Shaping an antibody against a bacterial toxin

An aspartate sits in a helix of the target, a bacterial toxin, with an acidic side chain that can accept hydrogen bonds and a phenylalanine next door. The binder is an antibody Fv, numbered sequentially along VH and along VL. All structures and binding outcomes here are computed, not measured.

Target sequence: MYLAIKFSKSAFKHGITEADIRMAFDNVLYDERLDDSDGEEYINARFLLIGFDRNANLLEILYNIIDENTIKVFHAMKCRNIYLPRIKYKEN

Starting design: VH: QVQLQQSGPELEKPGASVKISCKASGYTSTSDSMNWVKQSHGKSLEWIGLISPNIGVTSYNQKFRGKATLTVDKSSSTAYMDLLSLTSEDSAVYFCARSLLIVRPFNYWGSGTPVTVSS VL: DIELTQSPAIMSASPGEKVTMTCSASSSKGYIHWYQQKSGTSPKRWIYDTSKLASGVPGRFSGSGSGNSYSLTISSVEAEDDATYYCQQTTSKSATFGSGTKVEIK

A model of the two together, with the target as the first chain:
Amino acid sequence: MYLAIKFSKSAFKHGITEADIRMAFDNVLYDERLDDSDGEEYINARFLLIGFDRNANLLEILYNIIDENTIKVFHAMKCRNIYLPRIKYKEN
Amino acid sequence: QVQLQQSGPELEKPGASVKISCKASGYTSTSDSMNWVKQSHGKSLEWIGLISPNIGVTSYNQKFRGKATLTVDKSSSTAYMDLLSLTSEDSAVYFCARSLLIVRPFNYWGSGTPVTVSS
Amino acid sequence: DIELTQSPAIMSASPGEKVTMTCSASSSKGYIHWYQQKSGTSPKRWIYDTSKLASGVPGRFSGSGSGNSYSLTISSVEAEDDATYYCQQTTSKSATFGSGTKVEIK
Repeated sequence: MYLAIKFSKSAFKHGITEADIRMAFDNVLYDERLDDSDGEEYINARFLLIGFDRNANLLEILYNIIDENTIKVFHAMKCRNIYLPRIKYKEN
Repeated sequence: QVQLQQSGPELEKPGASVKISCKASGYTSTSDSMNWVKQSHGKSLEWIGLISPNIGVTSYNQKFRGKATLTVDKSSSTAYMDLLSLTSEDSAVYFCARSLLIVRPFNYWGSGTPVTVSS
Repeated sequence: DIELTQSPAIMSASPGEKVTMTCSASSSKGYIHWYQQKSGTSPKRWIYDTSKLASGVPGRFSGSGSGNSYSLTISSVEAEDDATYYCQQTTSKSATFGSGTKVEIK
């Protein structure tokens, strides 16, 4: 069973390629549901993923869950500074 | 279909170490996380930690830091957990379990590896 | 730390009865999943993201909740539902399990 990744046209608005988005899914640092309020449907919920592209740049990626094995990416860009505090990885 | 084959039962003495393996077969995604879970007799499940098989990044439950070490051999699609300095409290069944992403449900579980630490 | 409190620990039901179990989470920021475990077997994913049924799960099962309170309901129990059910909250850093609710079918 694979994680199937589908893309809307808006996923590419900021010039991030499909290959770099797929690479970020292979190198995930953070994943969080953004629309965590009472009464919201999960079908419409937005999820934030932060991961590395092929050049070790951090990407911010937004996606919806379509079904058990499928997601749809609708936004990808270089990770904005406002999301960096969410990546808490302590060096040992 | 993805299958997770775990190494067999272990019987050890206090103070010993054990290494448990979990081999993935069928198909695996590079974004998958391998999770490890402890189930003590008559008790709930405890998450030990995870390892990202592609880049080897780990995250541990603080309770298990220094007790458990997670590694992966990508060439054999095998994840490992080392348990150190065993005590009777480490006697449990240990599961490996795969999630498609870090926060996703554990969609595939190994059959479990019983570890018994005799006094 | 995330804590999950499941209630009840054990319940008995006759075939055809409706049963409901609860899971109280200390954090509202995670995802809630449910697993079924039959004696001597590995857990199976059952319900994910609060209310979505995993493939092959009978329609008599449902999940609901938001914020800090979640539930699993079996609308009309069957003998095959005899199992322990665990809730789980996942975050980017943790995957905490509840203590489980054992359902015994008479």

The starting design is the first running best, and the model cannot place it reliably, so its residues have no known contacts. If it carried VL Ser28Asp in CDR-L1 and VL Tyr48Thr in the framework, would binding get stronger? No, it is predicted to weaken. The placement stays uncertain, leaving no contacts to explain why.

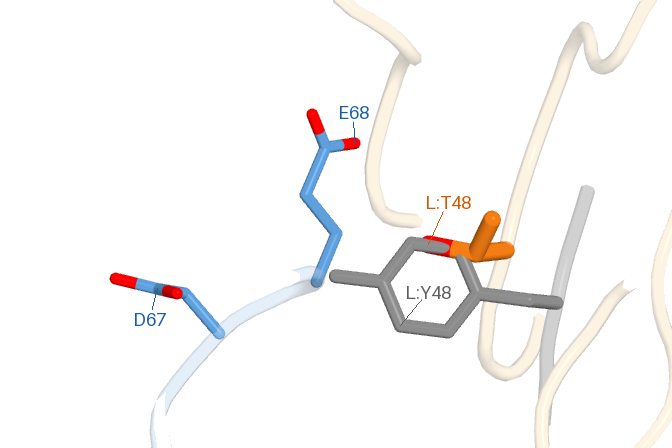
VL Tyr48Thr near target Asp67 and Glu68, with the old side chain gray, the new one orange and target residues blue. In every panel, a dashed line is a polar contact in that particular model; only those that persist from model to model count as bonds in the text.

Does a variant with VH Pro105Ala in CDR-H3 and VL Lys93Gly in CDR-L3, both without known contacts, gain or lose affinity? Neither, by prediction. It too lacks a dependable pose, and the starting design stays.

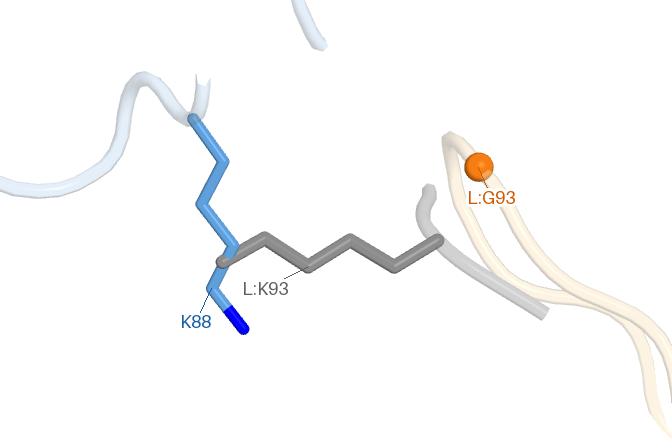
VL Lys93Gly with target Lys88.

What is the impact of VH Thr30Ser, Ser31Gly and Ser33Phe, all in CDR-H1 and again without known contacts? Positive, the model predicts, and this becomes the running best. A definite pose emerges: VH Ser30 hydrogen-bonds to target Asp26, VH Gly31 makes a backbone-to-backbone hydrogen bond with target Phe25, and VH Phe33 rests on target Val28. Glycine may let the loop approach the helix closely, though the three changes share the credit.

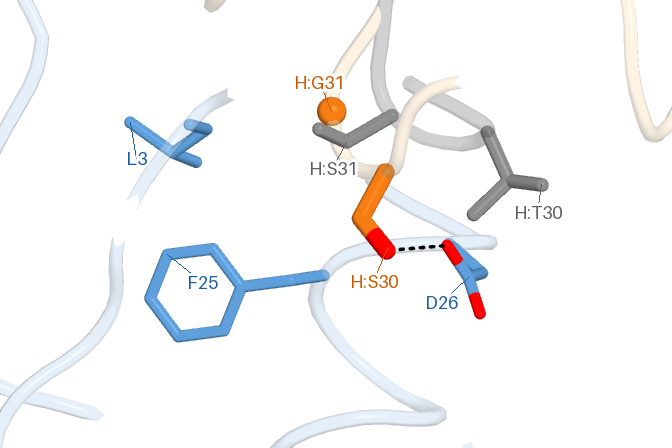
VH Thr30Ser and Ser31Gly with target Leu3, Phe25 and Asp26.

VH Leu101 in CDR-H3 lies against target Leu3, Phe25 and Tyr63, and VL Tyr31 in CDR-L1 against target Arg33 and Phe47. Might VH Leu101His with VL Tyr31Lys bind more poorly? Yes, much poorer binding is expected, and the pose becomes unreliable. Histidine may be too polar for that greasy patch, and lysine would bring a positive charge near an arginine.

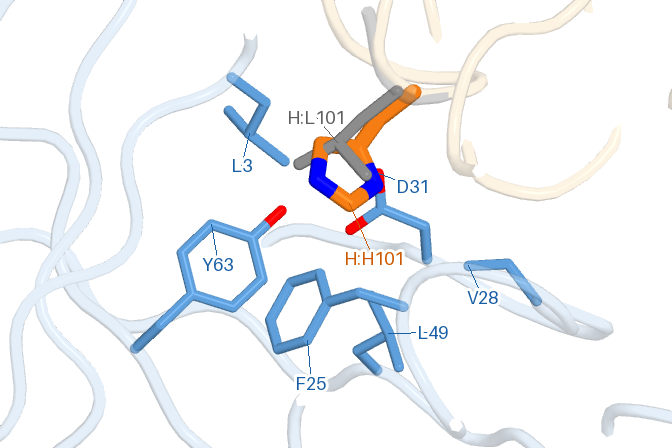
VH Leu101His, overlaid on the earlier pose, with target Leu3, Phe25 and Tyr63.

VH Ser29 touches target Tyr2, and VH Leu101 has its greasy patch. VL Ser92 in CDR-L3 touches target Tyr30 and hydrogen-bonds to target Asp31 and Lys90. Would VH Ser29Thr, VH Leu101Met and VL Ser92Gly strengthen binding? No, the prediction is weaker. Threonine and methionine keep the same partners, but glycine only grazes the target, so the lost hydrogen bonds are a plausible cause.

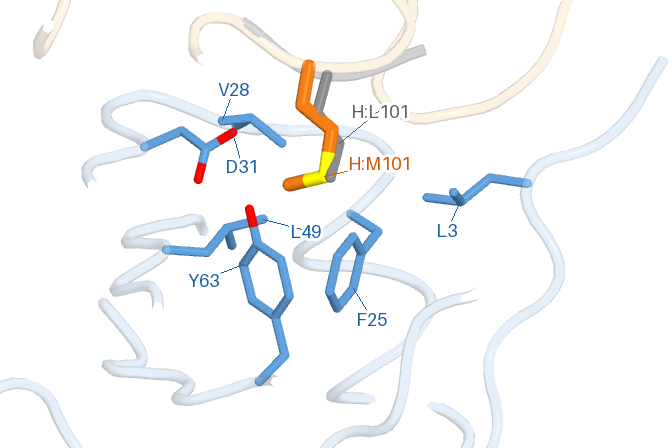
VH Leu101Met with target Leu3, Phe25 and Tyr63.

VL Asp49 in CDR-L2 just brushes target Ile65. Does VL Asp49Tyr lose or gain affinity? It gains predicted affinity and is carried forward. The ring settles against target Tyr42 and Ile65, and the pose shifts. The three earlier CDR-H1 contacts disappear, while VH Gly31, Asn54 and Ile55 gather around target Asp26, the first two through hydrogen bonds. The benefit could come from this rearrangement as much as from the ring.

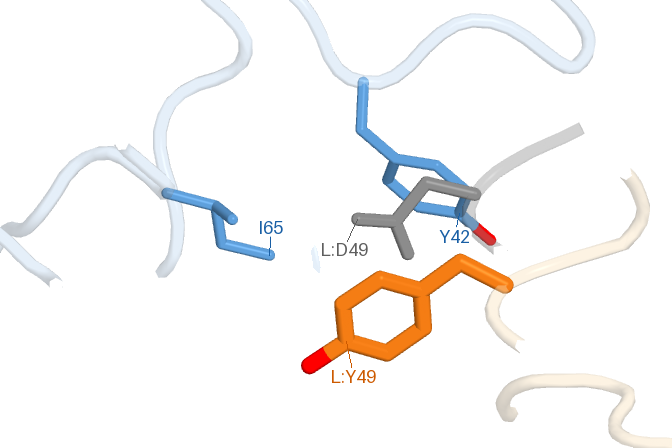
VL Asp49Tyr with target Tyr42 and Ile65.

VH Ser29 now only skims target Asp26. How does VH Ser29Val affect binding? The predicted effect is strongly negative, with no trustworthy pose left. So faint a contact cannot explain this; perhaps serine supports the shape of CDR-H1.

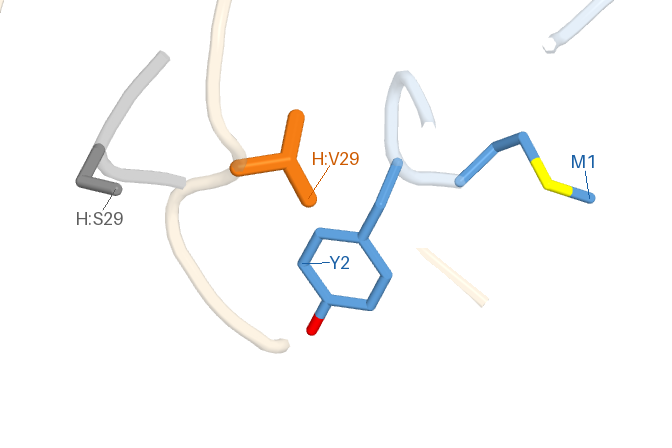
VH Ser29Val, overlaid on the earlier pose, with target Met1 and Tyr2.

The backbone of VH Gly31 hydrogen-bonds to target Asp26, and VH Leu101 sits against target Leu3, Phe25 and Ile71. Might VH Gly31Ile with VH Leu101Phe bind more poorly? Yes, far more poorly in the model, which can no longer place the binder. Either larger side chain could crowd a close fit.

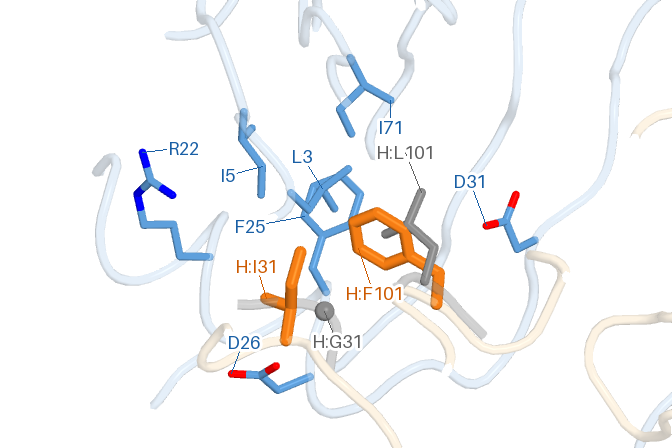
VH Leu101Phe and Gly31Ile, overlaid on the earlier pose, with target Leu3, Phe25, Asp26 and Ile71.

In CDR-H3, VH Leu100 touches target Tyr2 and Leu3, and VH Val103 touches target Asp31. With VH Leu100Phe and Val103Ile, would binding get stronger? Yes, it is predicted to, and both changes are kept. Each retains its partners, with phenylalanine adding target Met1 and isoleucine adding target Phe47. Covering more nonpolar surface probably outweighs a lost contact between VL Lys93 and target Lys90.

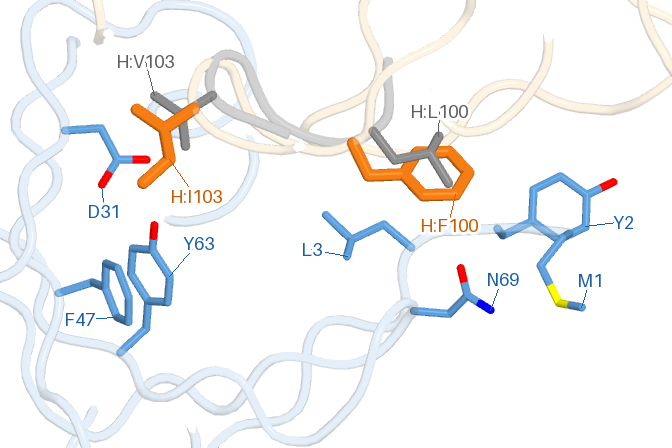
VH Leu100Phe and Val103Ile with target Met1, Tyr2, Leu3, Asp31 and Phe47.

VH Ser29 grazes target Tyr2, Leu3 and Asp26, VH Gly31 bonds to that aspartate, and VL Lys93 grazes target Leu29. Does a variant with VH Ser29Tyr, VH Gly31Tyr and VL Lys93Tyr gain or lose affinity? It loses heavily in the prediction, and no reliable pose remains. Two new rings may disrupt the close approach of CDR-H1.

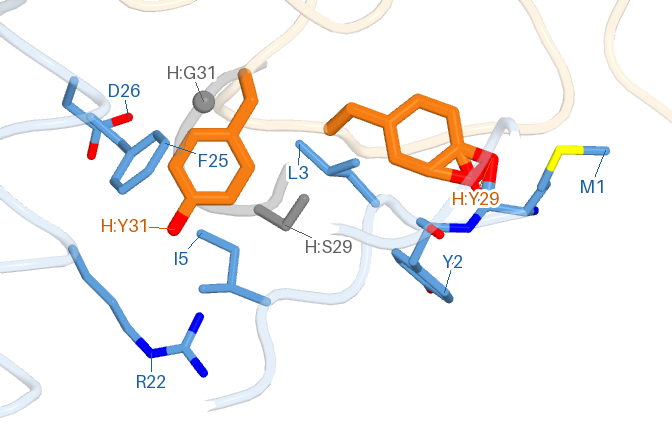
VH Gly31Tyr and Ser29Tyr with target Tyr2, Leu3, Phe25 and Asp26.

VL Tyr49 lies against target Tyr42 and Ile65, its backbone hydrogen-bonding to the former, while VL Thr90 in CDR-L3 has no lasting contact. What is the impact of VL Tyr49Asp with VL Thr90Asn? Positive, by prediction, making this the running best. The restored aspartate keeps only the packing on target Tyr42, the asparagine makes no steady contact, and VL Tyr31 loses a hydrogen bond to the backbone of target Arg33. These contacts do not explain the gain, but the ring at VL 49 appears dispensable in this setting.

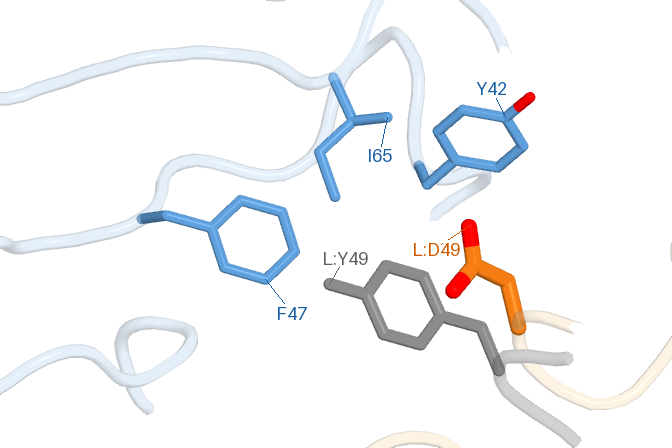
VL Tyr49Asp with target Tyr42, Phe47 and Ile65.

VH Asn107 in CDR-H3 makes glancing contact with target Glu68 and Asn69. Might VH Asn107Asp bind more poorly? No, better binding is expected, and the change is kept. The aspartate only brushes target Leu3, but VH Phe100 trades target Met1 and Tyr2 for Ile5 and Ile71, and VH Leu101 leaves target Leu3. The effect is probably indirect, seating the phenylalanine among hydrophobic strand residues.

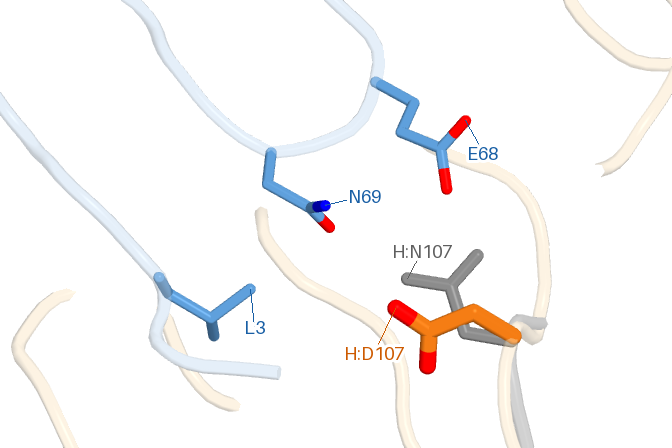
VH Asn107Asp with target Leu3, Glu68 and Asn69.

VH Gly31 and CDR-H2's VH Asn54 both hydrogen-bond to target Asp26, while VH Phe100 contacts target Leu3, Ile5, Asn69 and Ile71. Would VH Gly31Ser, Asn54Thr and Phe100Tyr strengthen binding? No, it is predicted to weaken greatly. The pose shifts, serine loses the bond to target Asp26, and threonine bonds to that residue's backbone. Tyrosine gains hydrogen bonds to target Met1 and Asn69 but leaves both isoleucines. The new polar contacts seem a poor exchange for the old fit.

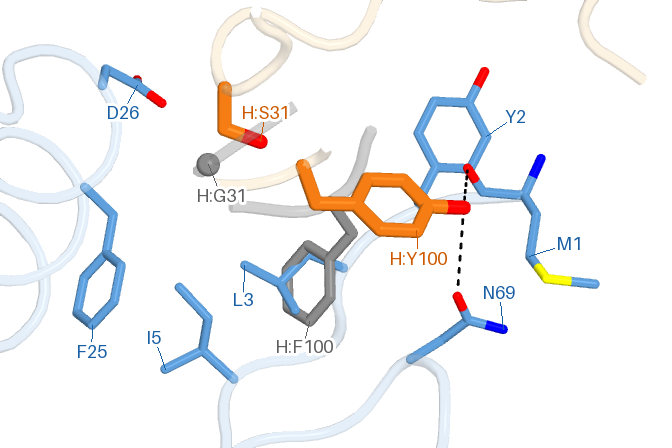
VH Phe100Tyr and Gly31Ser with target Met1, Leu3, Ile5, Asp26 and Asn69.

VH Arg98 in CDR-H3 rests on target Leu3, and VH Gly31 holds target Asp26. Does VH Gly31Gln with VH Arg98Ile lose or gain affinity? It loses a great deal of predicted affinity. Glutamine gives up the hydrogen bond and lies against target Leu3 and Ile5, while isoleucine finds no steady partner. VH Phe100 loses target Ile5, suggesting that glutamine intrudes on its space.

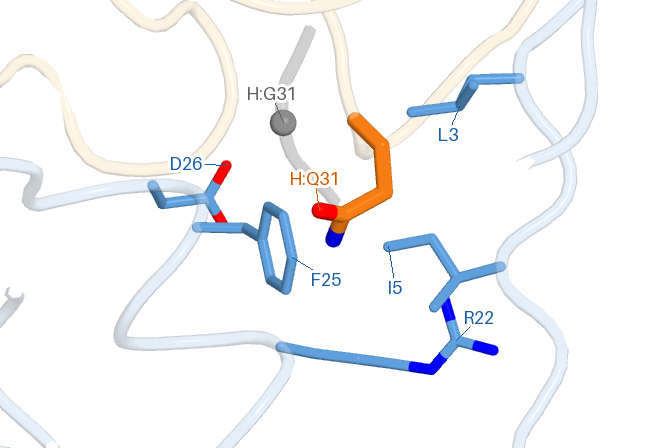
VH Gly31Gln with target Leu3, Ile5 and Asp26.

VH Ile102 in CDR-H3 touches target Val28 and Asp31. VL Tyr48 and Asp49 lie against and hydrogen-bond to target Glu68 and Tyr42, respectively. How do VH Ile102Val, VL Tyr48His and VL Asp49Ser affect binding? Very negatively, the model predicts, and the pose becomes uncertain. All three side chains are shorter and may fall short of their partners.

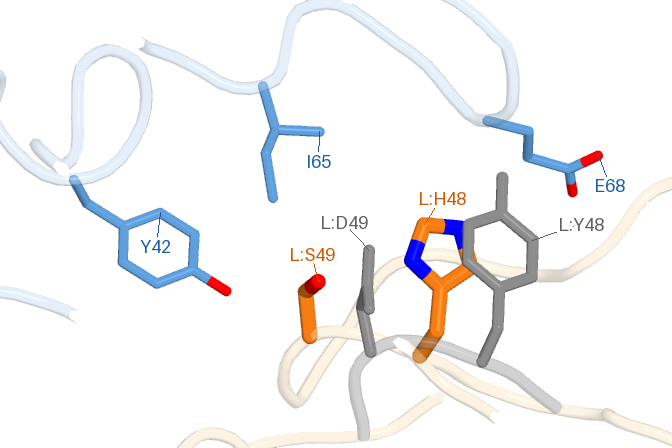
VL Asp49Ser and Tyr48His with target Tyr42, Ile65 and Glu68.

VH Ser29 skims target Leu3 and Asp26, and VH Arg98 rests on that leucine. Might VH Ser29Gly with VH Arg98Tyr bind more poorly? Yes, much poorer binding is expected. Glycine just brushes target Asp26, and tyrosine makes no lasting contact. Although VH Val2 reaches target Met1, VL Tyr31 and Asp49 both lose target Tyr42, suggesting a disturbance that spreads across the interface.

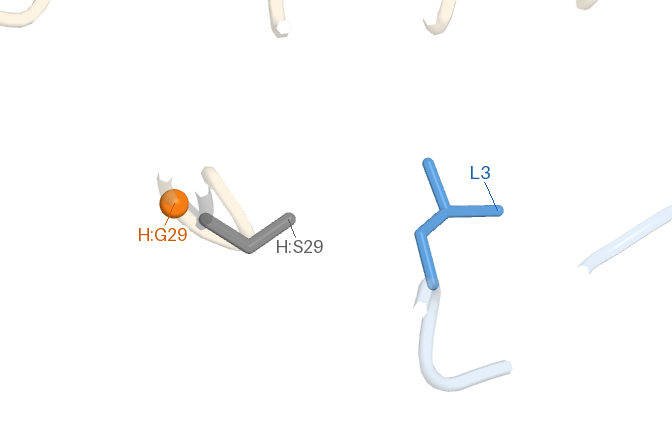
VH Ser29Gly with target Leu3.

If the same lightly touching serine is changed alone, to give VH Ser29Trp, would binding get stronger? No, it is predicted to weaken. Tryptophan finds no steady partner. VH Tyr27, Ser30 and Gly31 lose their contacts with target Tyr2, Arg22 and Asp26, and VL Lys29 nears the like charge of target Arg86. This again suggests that the serine helps position CDR-H1.

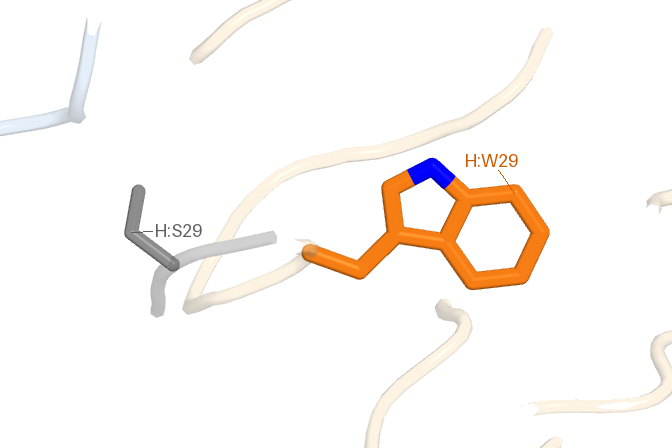
VH Ser29Trp, with the old binder laid onto the new pose and no target residue close enough to draw.

The overall best is the variant that introduced VH Asn107Asp. It also carries VH Thr30Ser, Ser31Gly, Ser33Phe, Leu100Phe and Val103Ile, plus VL Thr90Asn. It has a confidently modelled interface and is predicted to bind far better than the start.

Final design: VH: QVQLQQSGPELEKPGASVKISCKASGYTSSGDFMNWVKQSHGKSLEWIGLISPNIGVTSYNQKFRGKATLTVDKSSSTAYMDLLSLTSEDSAVYFCARSFLIIRPFDYWGSGTPVTVSS VL: DIELTQSPAIMSASPGEKVTMTCSASSSKGYIHWYQQKSGTSPKRWIYDTSKLASGVPGRFSGSGSGNSYSLTISSVEAEDDATYYCQQNTSKSATFGSGTKVEIK

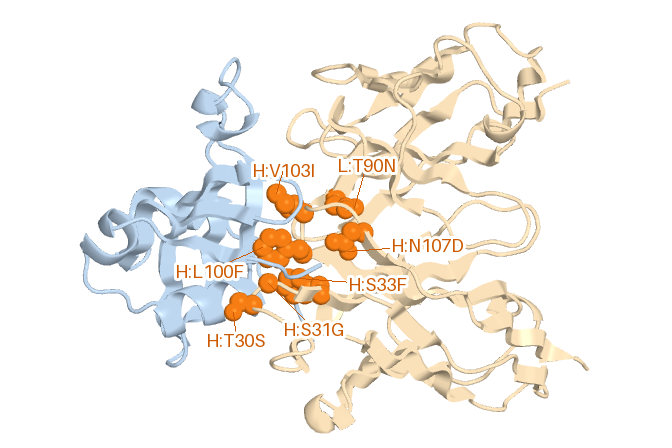
The whole final complex, with the target pale blue, the binder pale orange and side chains that differ from the start as orange spheres.

The predictions favor a close, hydrogen-bonded grip on target Asp26, supplied by the backbone of VH Gly31 and by VH Asn54, with VH Phe33 and Ile55 packed alongside. They also favor a hydrophobic run in CDR-H3: VH Phe100 on target Leu3, Ile5 and Ile71, VH Leu101 on target Phe25 and Tyr63, VH Ile102 on target Val28, and VH Ile103 on target Phe47. Aspartate at VH 107 seems to help indirectly.

In the favored design, VL Tyr31 covers target Tyr42 and Phe47, and VL Asp49 hydrogen-bonds to target Tyr42. Target Glu68 takes a hydrogen bond from VL Tyr48 and a salt bridge from VL Arg45, while VL Lys29 pairs with target Asp35.

The predictions argue against replacing VH Ser29, despite its faint contacts. They also disfavor adding a side chain at VH 31, replacing VH Arg98 or Leu101, and shortening VL Tyr48, though these were only ever changed alongside other positions.